The starting design is an 85-residue helical minibinder that lays its second helix across the strands and neighbouring loops of a glyoxalase from Microbacteriaceae.

Target sequence: MGSMKSPVRLTDLSELFGELDGHLPDGQVLGSNWSDWPEVMRLLALSGWTGTWLSDGAPLEVGDIDEPDRRDASFTVHPIPTVRVNFFLSDEVLFDIDRRELVDQVALDAICEVVARLGASLRKPVTISYEGNFDDVFLRYEPSVDEFTIRAMPMH

Starting binder: LAAVVREYRRIRDELPEPFRPELPRLFLKRLRAPPSEPLVAAFARLIRRSGVDLMPRLRELLAAVAAERGGGRFTDEEIARGFRE

Co-folded model of the target and the binder:
């Protein structure tokens, strides 16, 4: 696991998080599929971050993904206590964040750490897009070069 | 909230397999934040793409969410309780 300082400044994103309607931008691991979830679960369960299932508050465990009842569940990861990343079990590795929690650089760095670990572990790009619009990406992590890129102008 | 979650599950179970995982995501977003135009549009696209006429039931579901919380958000504990019962 490579720990790195986040290259993304909150000031670069501030215009994007103004009075926009959607509070919960969507995250996606590009090209992911169901077979990626065991590695995601292991990564998250061993991360040192608090991770719990929505349905019962149970900690994340590597074997949980094989249970049929978990396929329709979601779980929450807290890279720091004030920031949560909600994951949704599906054919792809999907999550969201709550932009109302991005109150400072520490919070943004925490999100970027989750994104980078996902991308690095799966060797797949990770994007965050405006809520409901997966094509309208504002943050992308590229694991091949360990870099983030941002888009300054949102699309309507 | 338990009754709202029960109806959500009925709607989810009527969706074809490729679309079924998407509904939980949108429903949980609606429980955690006030409705937004992008979220409402996402619900509509999901139902339209699925080919199943669930829009009237979806509208009733979303109205029931609003009636229980007005436009605020449910806590994680409230959501978990609703899913348990």
């Amino acid at each position: 696991m490579g720990s790195m300082k986040s290259p993304v400044r909150l000031t670069d994103l501030s215009e994007l998080f103004g009075e926009l309607d959607g509070h919960l931008p969507d995250g996606q691991v590009l090209g992911s599929n169901w077979s990626d979830w065991p590695e995601v679960m292991r990564l998250l369960a061993l991360s040192g971050w608090t991770g719990t299932w929505l349905s019962d508050g149970a900690p994340l465990e590597v074997g949980d993904i094989d249970e049929p009842d978990r396929r329709d569940a979601s779980f929450t990861v807290h890279p720091i206590p004030t920031v949560r990343v909600n994951f949704f079990l599906s054919d792809e590795v999907l999550f969201d964040i709550d932009r109302r929690e991005l109150v400072d650089q520490v919070a943004l760095d925490a999100i970027c750490e989750v994104v980078a670990r996902l991308g690095a572990s799966l060797r797949k790009p990770v994007t965050i897009s405006y809520e409901g619009n997966f094509d309208d990406v504002f943050l992308r992590y590229e694991p091949s070069v360990d870099e983030f890129t941002i888009r300054a102008m949102p699309m309507h | 909230l338990a009754a709202v979650v029960r109806e959500y599950r009925r709607i989810r179970d009527e969706l074809p397999e490729p679309f079924r995982p998407e509904l939980p995501r949108l429903f949980l977003k609606r429980l955690r934040a006030p409705p937004s135009e992008p979220l409402v549009a996402a619900f509509a696209r999901l139902i339209r793409r699925s080919g199943v006429d669930l829009m009237p039931r979806l509208r009733e579901l979303l109205a029931a969410v609003a009636a229980e919380r007005g436009g605020g958000r449910f806590t994680d504990e409230e959501i978990a309780r609703g899913f348990r019962e």

On binder helix 2, R25 forms a salt bridge with target D26 and leans on target F88 and F134, while L28 rests against target L54 and F88. Binder K29 pairs with target D26 and D96, and binder R32 also reaches D96. At the edges, binder R12 pairs with target D72, binder D76 pairs with target R84, and binder I79 touches target L54.

Every structure here, like every gain, loss or unchanged result, is estimated by computation rather than measured. Each candidate is made from, and compared with, the best design so far, called the parent sequence. Mutations always refer to the binder.

## Candidate 1: K29L, A33L, P35D, P38M

Together, K29L, A33L, P35D and P38M bring a large predicted loss, and the binder can no longer be placed reliably. Leucine cannot reproduce the salt bridges of K29 or its hydrogen bond to the backbone of target L24. That is a plausible cause, but A33L also adds bulk beside target H23 and L24, and the effects cannot be separated.

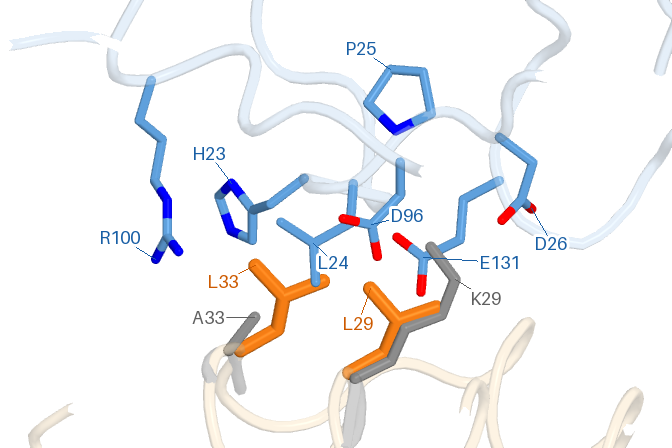
K29L and A33L laid onto the parent's pose near target H23, L24, D26 and D96, with old side chains gray, new ones orange and target residues blue. These views use one predicted model apiece and draw its polar contacts as dashes; the text goes by what most predictions agree on, which may be fewer bonds.

## Candidate 2: K29F

K29F alone gives a predicted loss. Where lysine bridged target D26 and D96, phenylalanine only grazes target D72, and the binder shifts. Binder R25 trades target D26 for E92, and binder L28 leaves target L54. An uncharged ring seems a poor partner for the acidic patch that held the lysine.

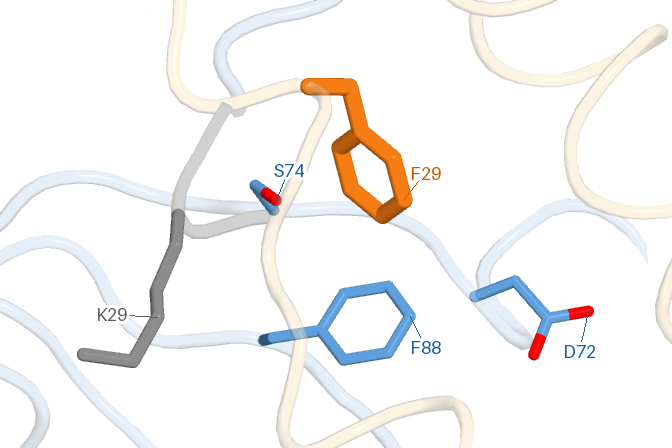
K29F, with the old binder laid onto the new pose, near target D72, S74 and F88.

## Candidate 3: P21S

P21S yields a predicted gain and enters the parent sequence. The proline in helix 2 touched target S90, whereas serine has no lasting partner. New contacts appear elsewhere: binder K29 adds a salt bridge to target E131, and binder P34 and A80 meet target H23 and D56, respectively. Removing a rigid proline may let the helix settle differently, making the benefit indirect.

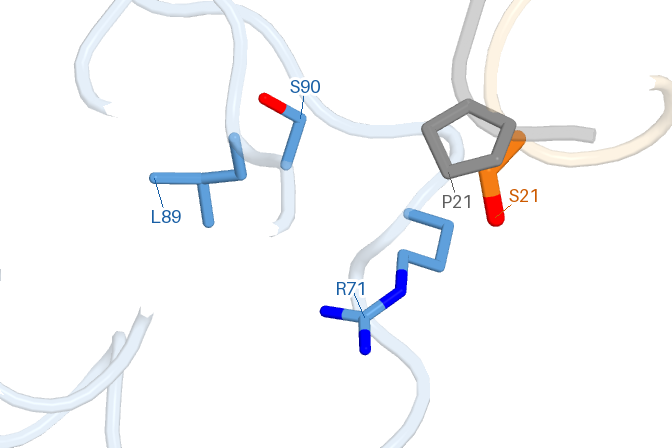
P21S beside target R71, L89 and S90.

## Candidate 4: E17R, R32Q, A33Y, P38I

A large predicted loss follows E17R, R32Q, A33Y and P38I, with no dependable binding arrangement. In the parent, R32 lies against target L24 and N86, and A33 against target H23 and L24; the other two positions have little or no contact. Losing the arginine or crowding the alanine's site may be responsible, though neither is isolated.

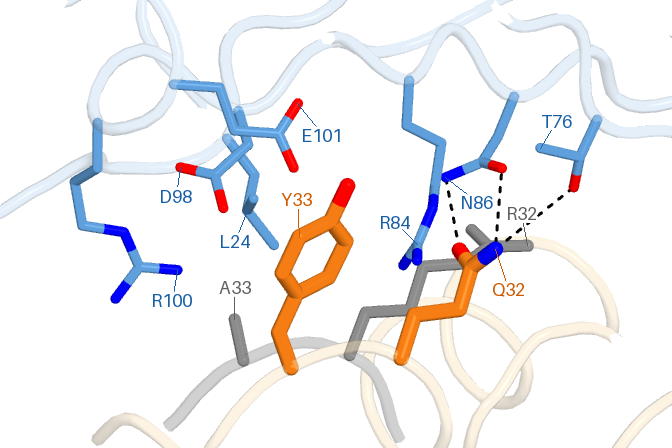
R32Q and A33Y near target L24, R84, N86 and R100.

## Candidate 5: P35A

With P35A, predicted binding is essentially unchanged, and the parent sequence keeps its proline. This loop residue only brushed target D21, and alanine makes no persistent contact, so the ring appears to contribute little.

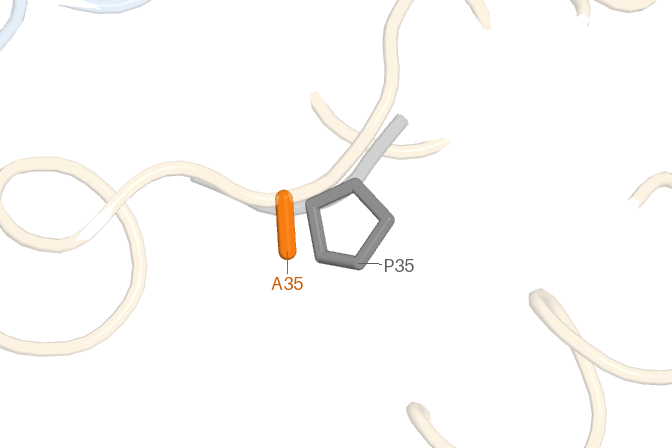
P35A, with no target residue near enough to be drawn.

## Candidate 6: K29V

K29V causes a large predicted loss. The lysine engaged target D26, D96 and E131 as well as the backbone of target L24; with valine, no convincing pose emerges. Both a large and a small hydrophobic replacement have now fared worse, suggesting that this site needs a positive charge on a long, flexible stem.

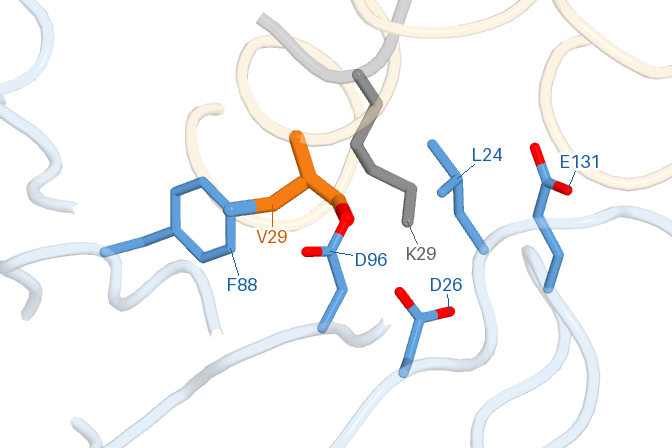
K29V among target L24, D26, D96 and E131.

## Candidate 7: R32K

The result of R32K is a predicted loss. Lysine keeps the contact with target N86 and the backbone hydrogen bond to target R100, and it forms a salt bridge with target D96. However, it gives up target L24, and binder K29 loses its bridge to target E131. Charge alone seems insufficient, perhaps because arginine's broad, flat tip fits this surface better.

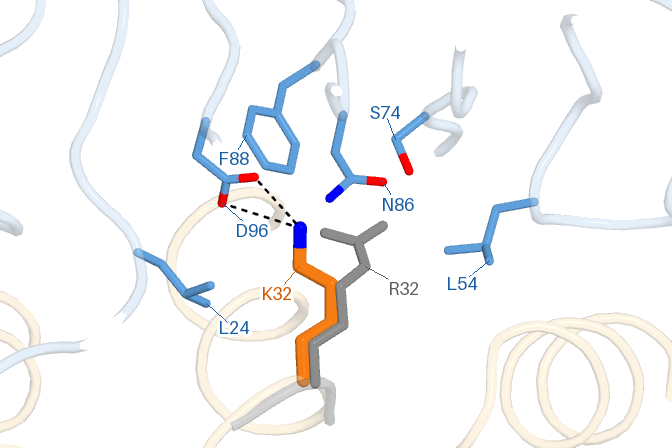
R32K near target L24, N86 and D96.

## Candidate 8: L39Y

L39Y leads to a predicted loss. The leucine in helix 3 hardly reached target E131, while tyrosine rests on target G132, and binder R30 and S36 gain polar contacts with target E131. Meanwhile, binder R25 loses its bridge to target D26 and binder L28 leaves target F88. The new contacts apparently do not repay those lost at the centre.

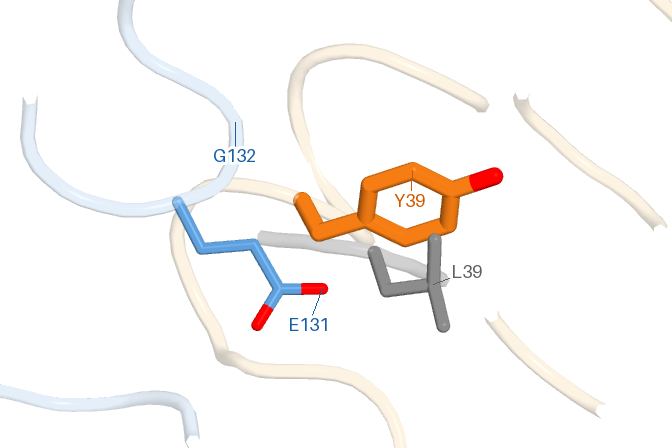
L39Y beside target E131 and G132.

## Candidate 9: R9K, R12G, P35H, S36G

Combining R9K, R12G, P35H and S36G produces a large predicted loss and leaves the binder's placement uncertain. The glycines remove the side chain that paired R12 with target D72 and the one that set S36 against target D21. Glycine may also loosen helix 1 and the loop, but no single mutation can be blamed.

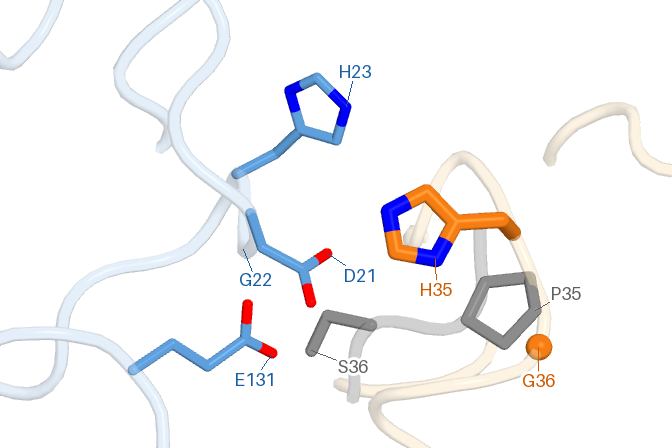
S36G and P35H laid onto the parent's pose near target D21, G22, H23 and E131.

## Candidate 10: E37Y

For E37Y, the predicted loss is large, and no reliable complex is found. The glutamate in helix 3 made a backbone hydrogen bond to target D21 despite their like charges. Removing that repulsion might be expected to help, so the contacts do not explain the result. The ring may be too bulky here.

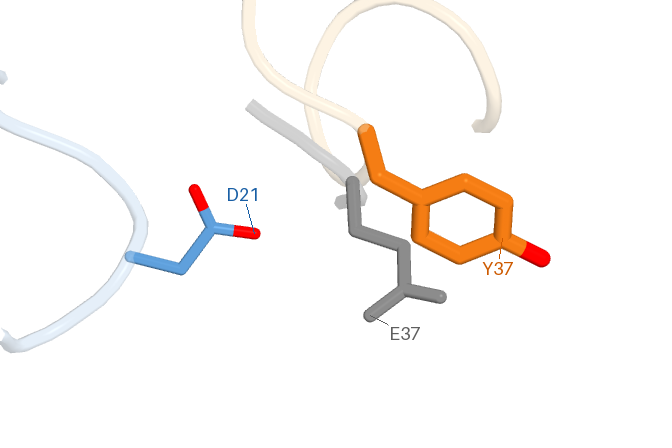
E37Y laid onto the parent's pose beside target D21.

## Candidate 11: L28K

L28K incurs a large predicted loss. Leucine lay against target F88, but lysine finds no stable partner. The binder shifts, taking its A33 and P34 away from target H23 and its A80 away from target D56. Although acidic target residues lie nearby, this particular spot appears to call for a nonpolar side chain.

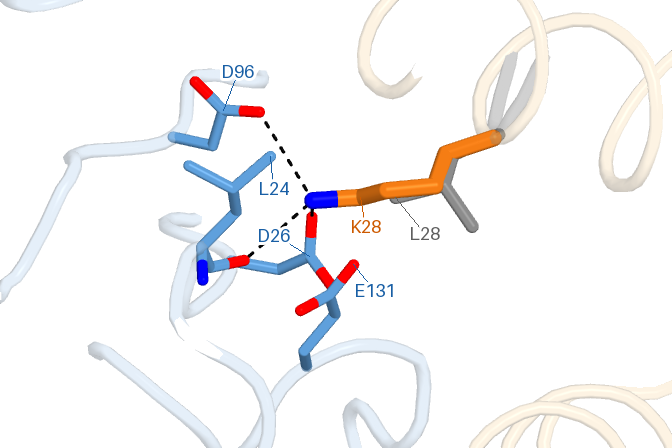
L28K, with the old binder laid onto the new pose, near target L24, D26, D96 and E131.

## Candidate 12: R25V

A predicted loss accompanies R25V. Valine still touches target F88 but lacks arginine's salt bridge to target D26 and its contact with target F134. Binder K29 also loses its bridge to target E131. Arginine probably does two jobs, covering aromatic surface along its length and delivering charge at its tip.

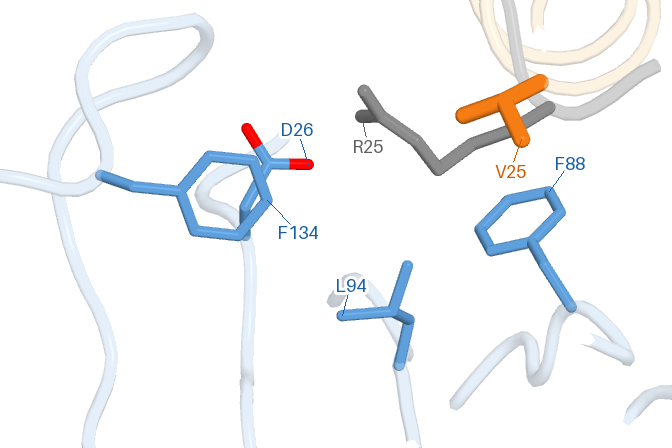
R25V near target D26, F88 and F134.

## Candidate 13: P24F

P24F delivers a large predicted gain and joins S21 in the parent sequence. Proline touched only target D72, whereas phenylalanine extends from helix 2 across target D72, A73 and S74. Binder R9 and R12 now form salt bridges with target D56, and binder F83 moves from target S55 to D56 as binder A80 lets go. The ring probably fills open space over the target strand, and removing another proline may also help the helix.

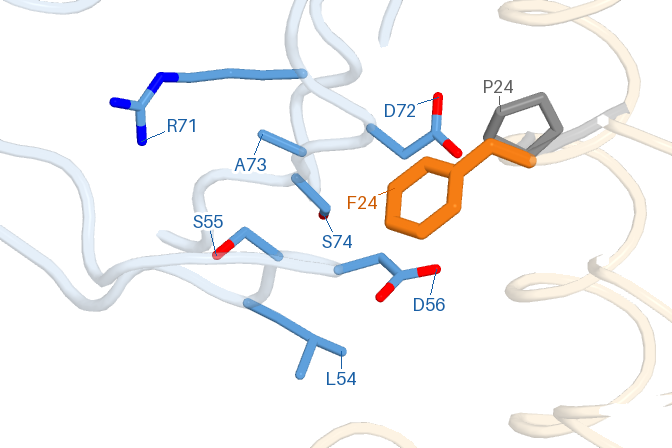
P24F near target D56, D72, A73 and S74.

## Candidate 14: P18K, R32F, A33Q, F83N

The set P18K, R32F, A33Q and F83N shows a large predicted loss, with no well-defined pose. In the parent, A33 touches target L24 and F83 touches target D56, and polar replacements may disturb both fits. Binder R32 now sits near the like-charged target R84, but any relief from removing that charge fails to rescue the combination.

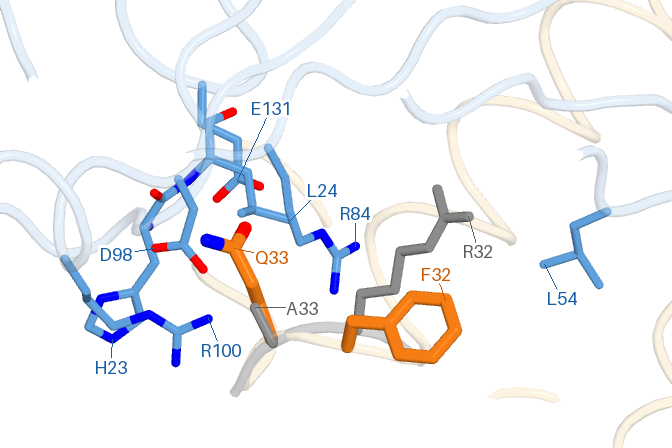
R32F and A33Q laid onto the parent's pose near target H23, L24, R84 and R100.

## Candidate 15: E14A, A44E, R48E, V65I

E14A, A44E, R48E and V65I jointly give a predicted gain, and all four pass into the parent sequence. They lie in helices 1, 3 and 4, and none holds a contact with the target before or after. Elsewhere, binder D76 gains contact with target L54, and binder F83 with target L54 and S55. Altered helix packing or a more negative binder surface might play a part, but the contacts reveal neither the cause nor which mutation matters.

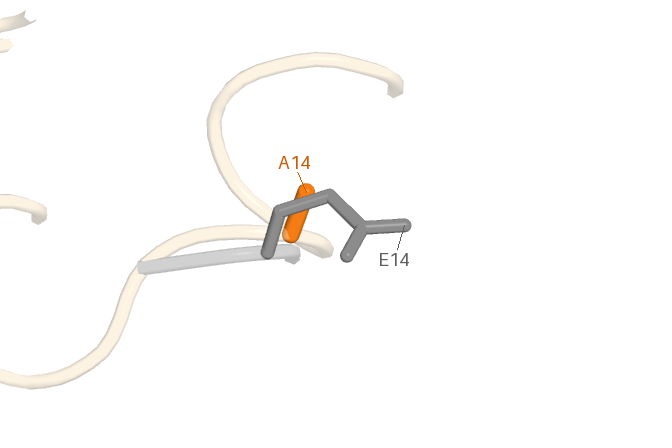
E14A, with no target residue close enough to appear.

## Candidate 16: R9Y, F24E, A33L, L39P

With R9Y, F24E, A33L and L39P comes a large predicted loss, and the binder has no trustworthy placement. R9Y removes the charge that paired with target D56, while F24E puts an acid where the ring lay against target D72 and A73. Leucine may also crowd target L24, and proline may distort binder helix 3. Any of these could contribute.

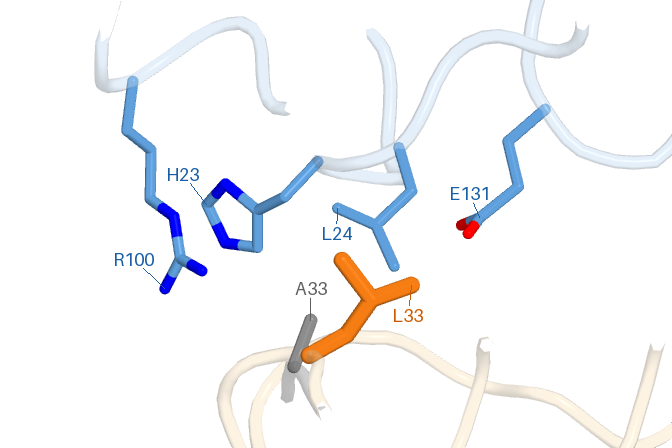
A33L laid onto the parent's pose near target H23 and L24.

## Candidate 17: R20N, R32Y, E37A, F83Y

R20N, R32Y, E37A and F83Y add up to a large predicted loss. Binder Y32 lies against target R84, giving up arginine's hydrogen bond to target S74 and its contact with target N86. Binder Y83 leaves target L54, S55 and D56, and the bridges from binder R9 and R12 to target D56 disappear. Binder A37 keeps the backbone bond to target D21, and R20 had little contact to lose, so suspicion falls on the tyrosines without proof against either.

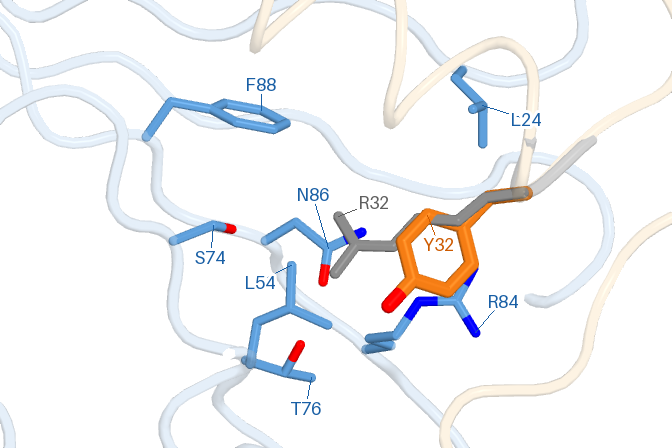
R32Y among target S74, R84 and N86.

## Candidate 18: E37D

E37D is predicted to be about neutral, and the parent sequence retains glutamate. Aspartate preserves both the backbone hydrogen bond to target D21 and the nearness of their negative charges. A bond made through the backbone plausibly tolerates this small shortening of the side chain.

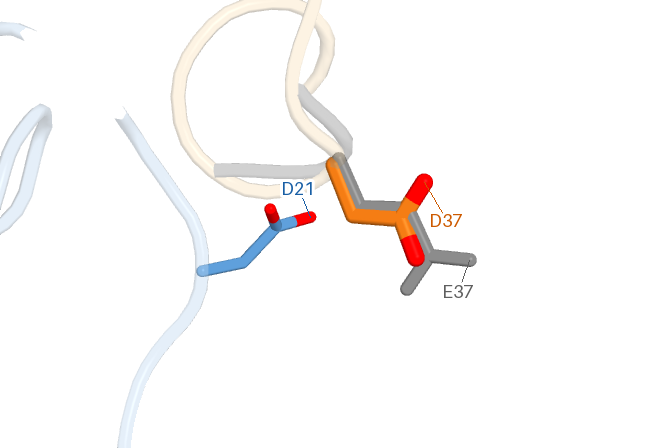
E37D beside target D21.

## The final design and what the target favors

The best design is candidate 15, which carries E14A, P21S, P24F, A44E, R48E and V65I. It shows a large predicted gain over the start, and its interface is modelled with confidence.

Final binder: LAAVVREYRRIRDALPEPFRSELFRLFLKRLRAPPSEPLVAAFERLIERSGVDLMPRLRELLAAIAAERGGGRFTDEEIARGFRE

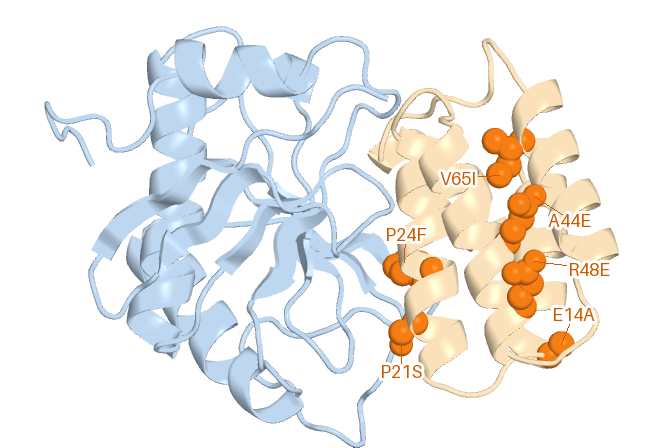
The whole final complex, with the target pale blue, the binder pale orange and side chains that differ from the start as orange spheres.

The predictions favor an interface carried by binder helix 2, mixing long basic side chains with hydrophobic ones. Lysine suits position 29, facing target D26, D96 and E131, and arginine suits position 25, spanning target D26, F88 and F134. Position 28 favors nonpolar leucine against target L54 and F88, and position 24 favors phenylalanine over target D72 and A73. Serine is preferred to proline at 21, and arginine to lysine at 32.

Around this core, binder R9 and R12 pair with target D56, binder I79 and F83 cover target L54, and the small binder A33 fits against target L24. Support for keeping these is weaker, since it rests on modelled contacts and combined mutations.

The predictions argue against hydrophobic replacements at binder positions 25 and 29, lysine at 28, and tyrosine at 37 or 39. More broadly, they favor adding contacts only where the central salt bridges and hydrophobic packing survive.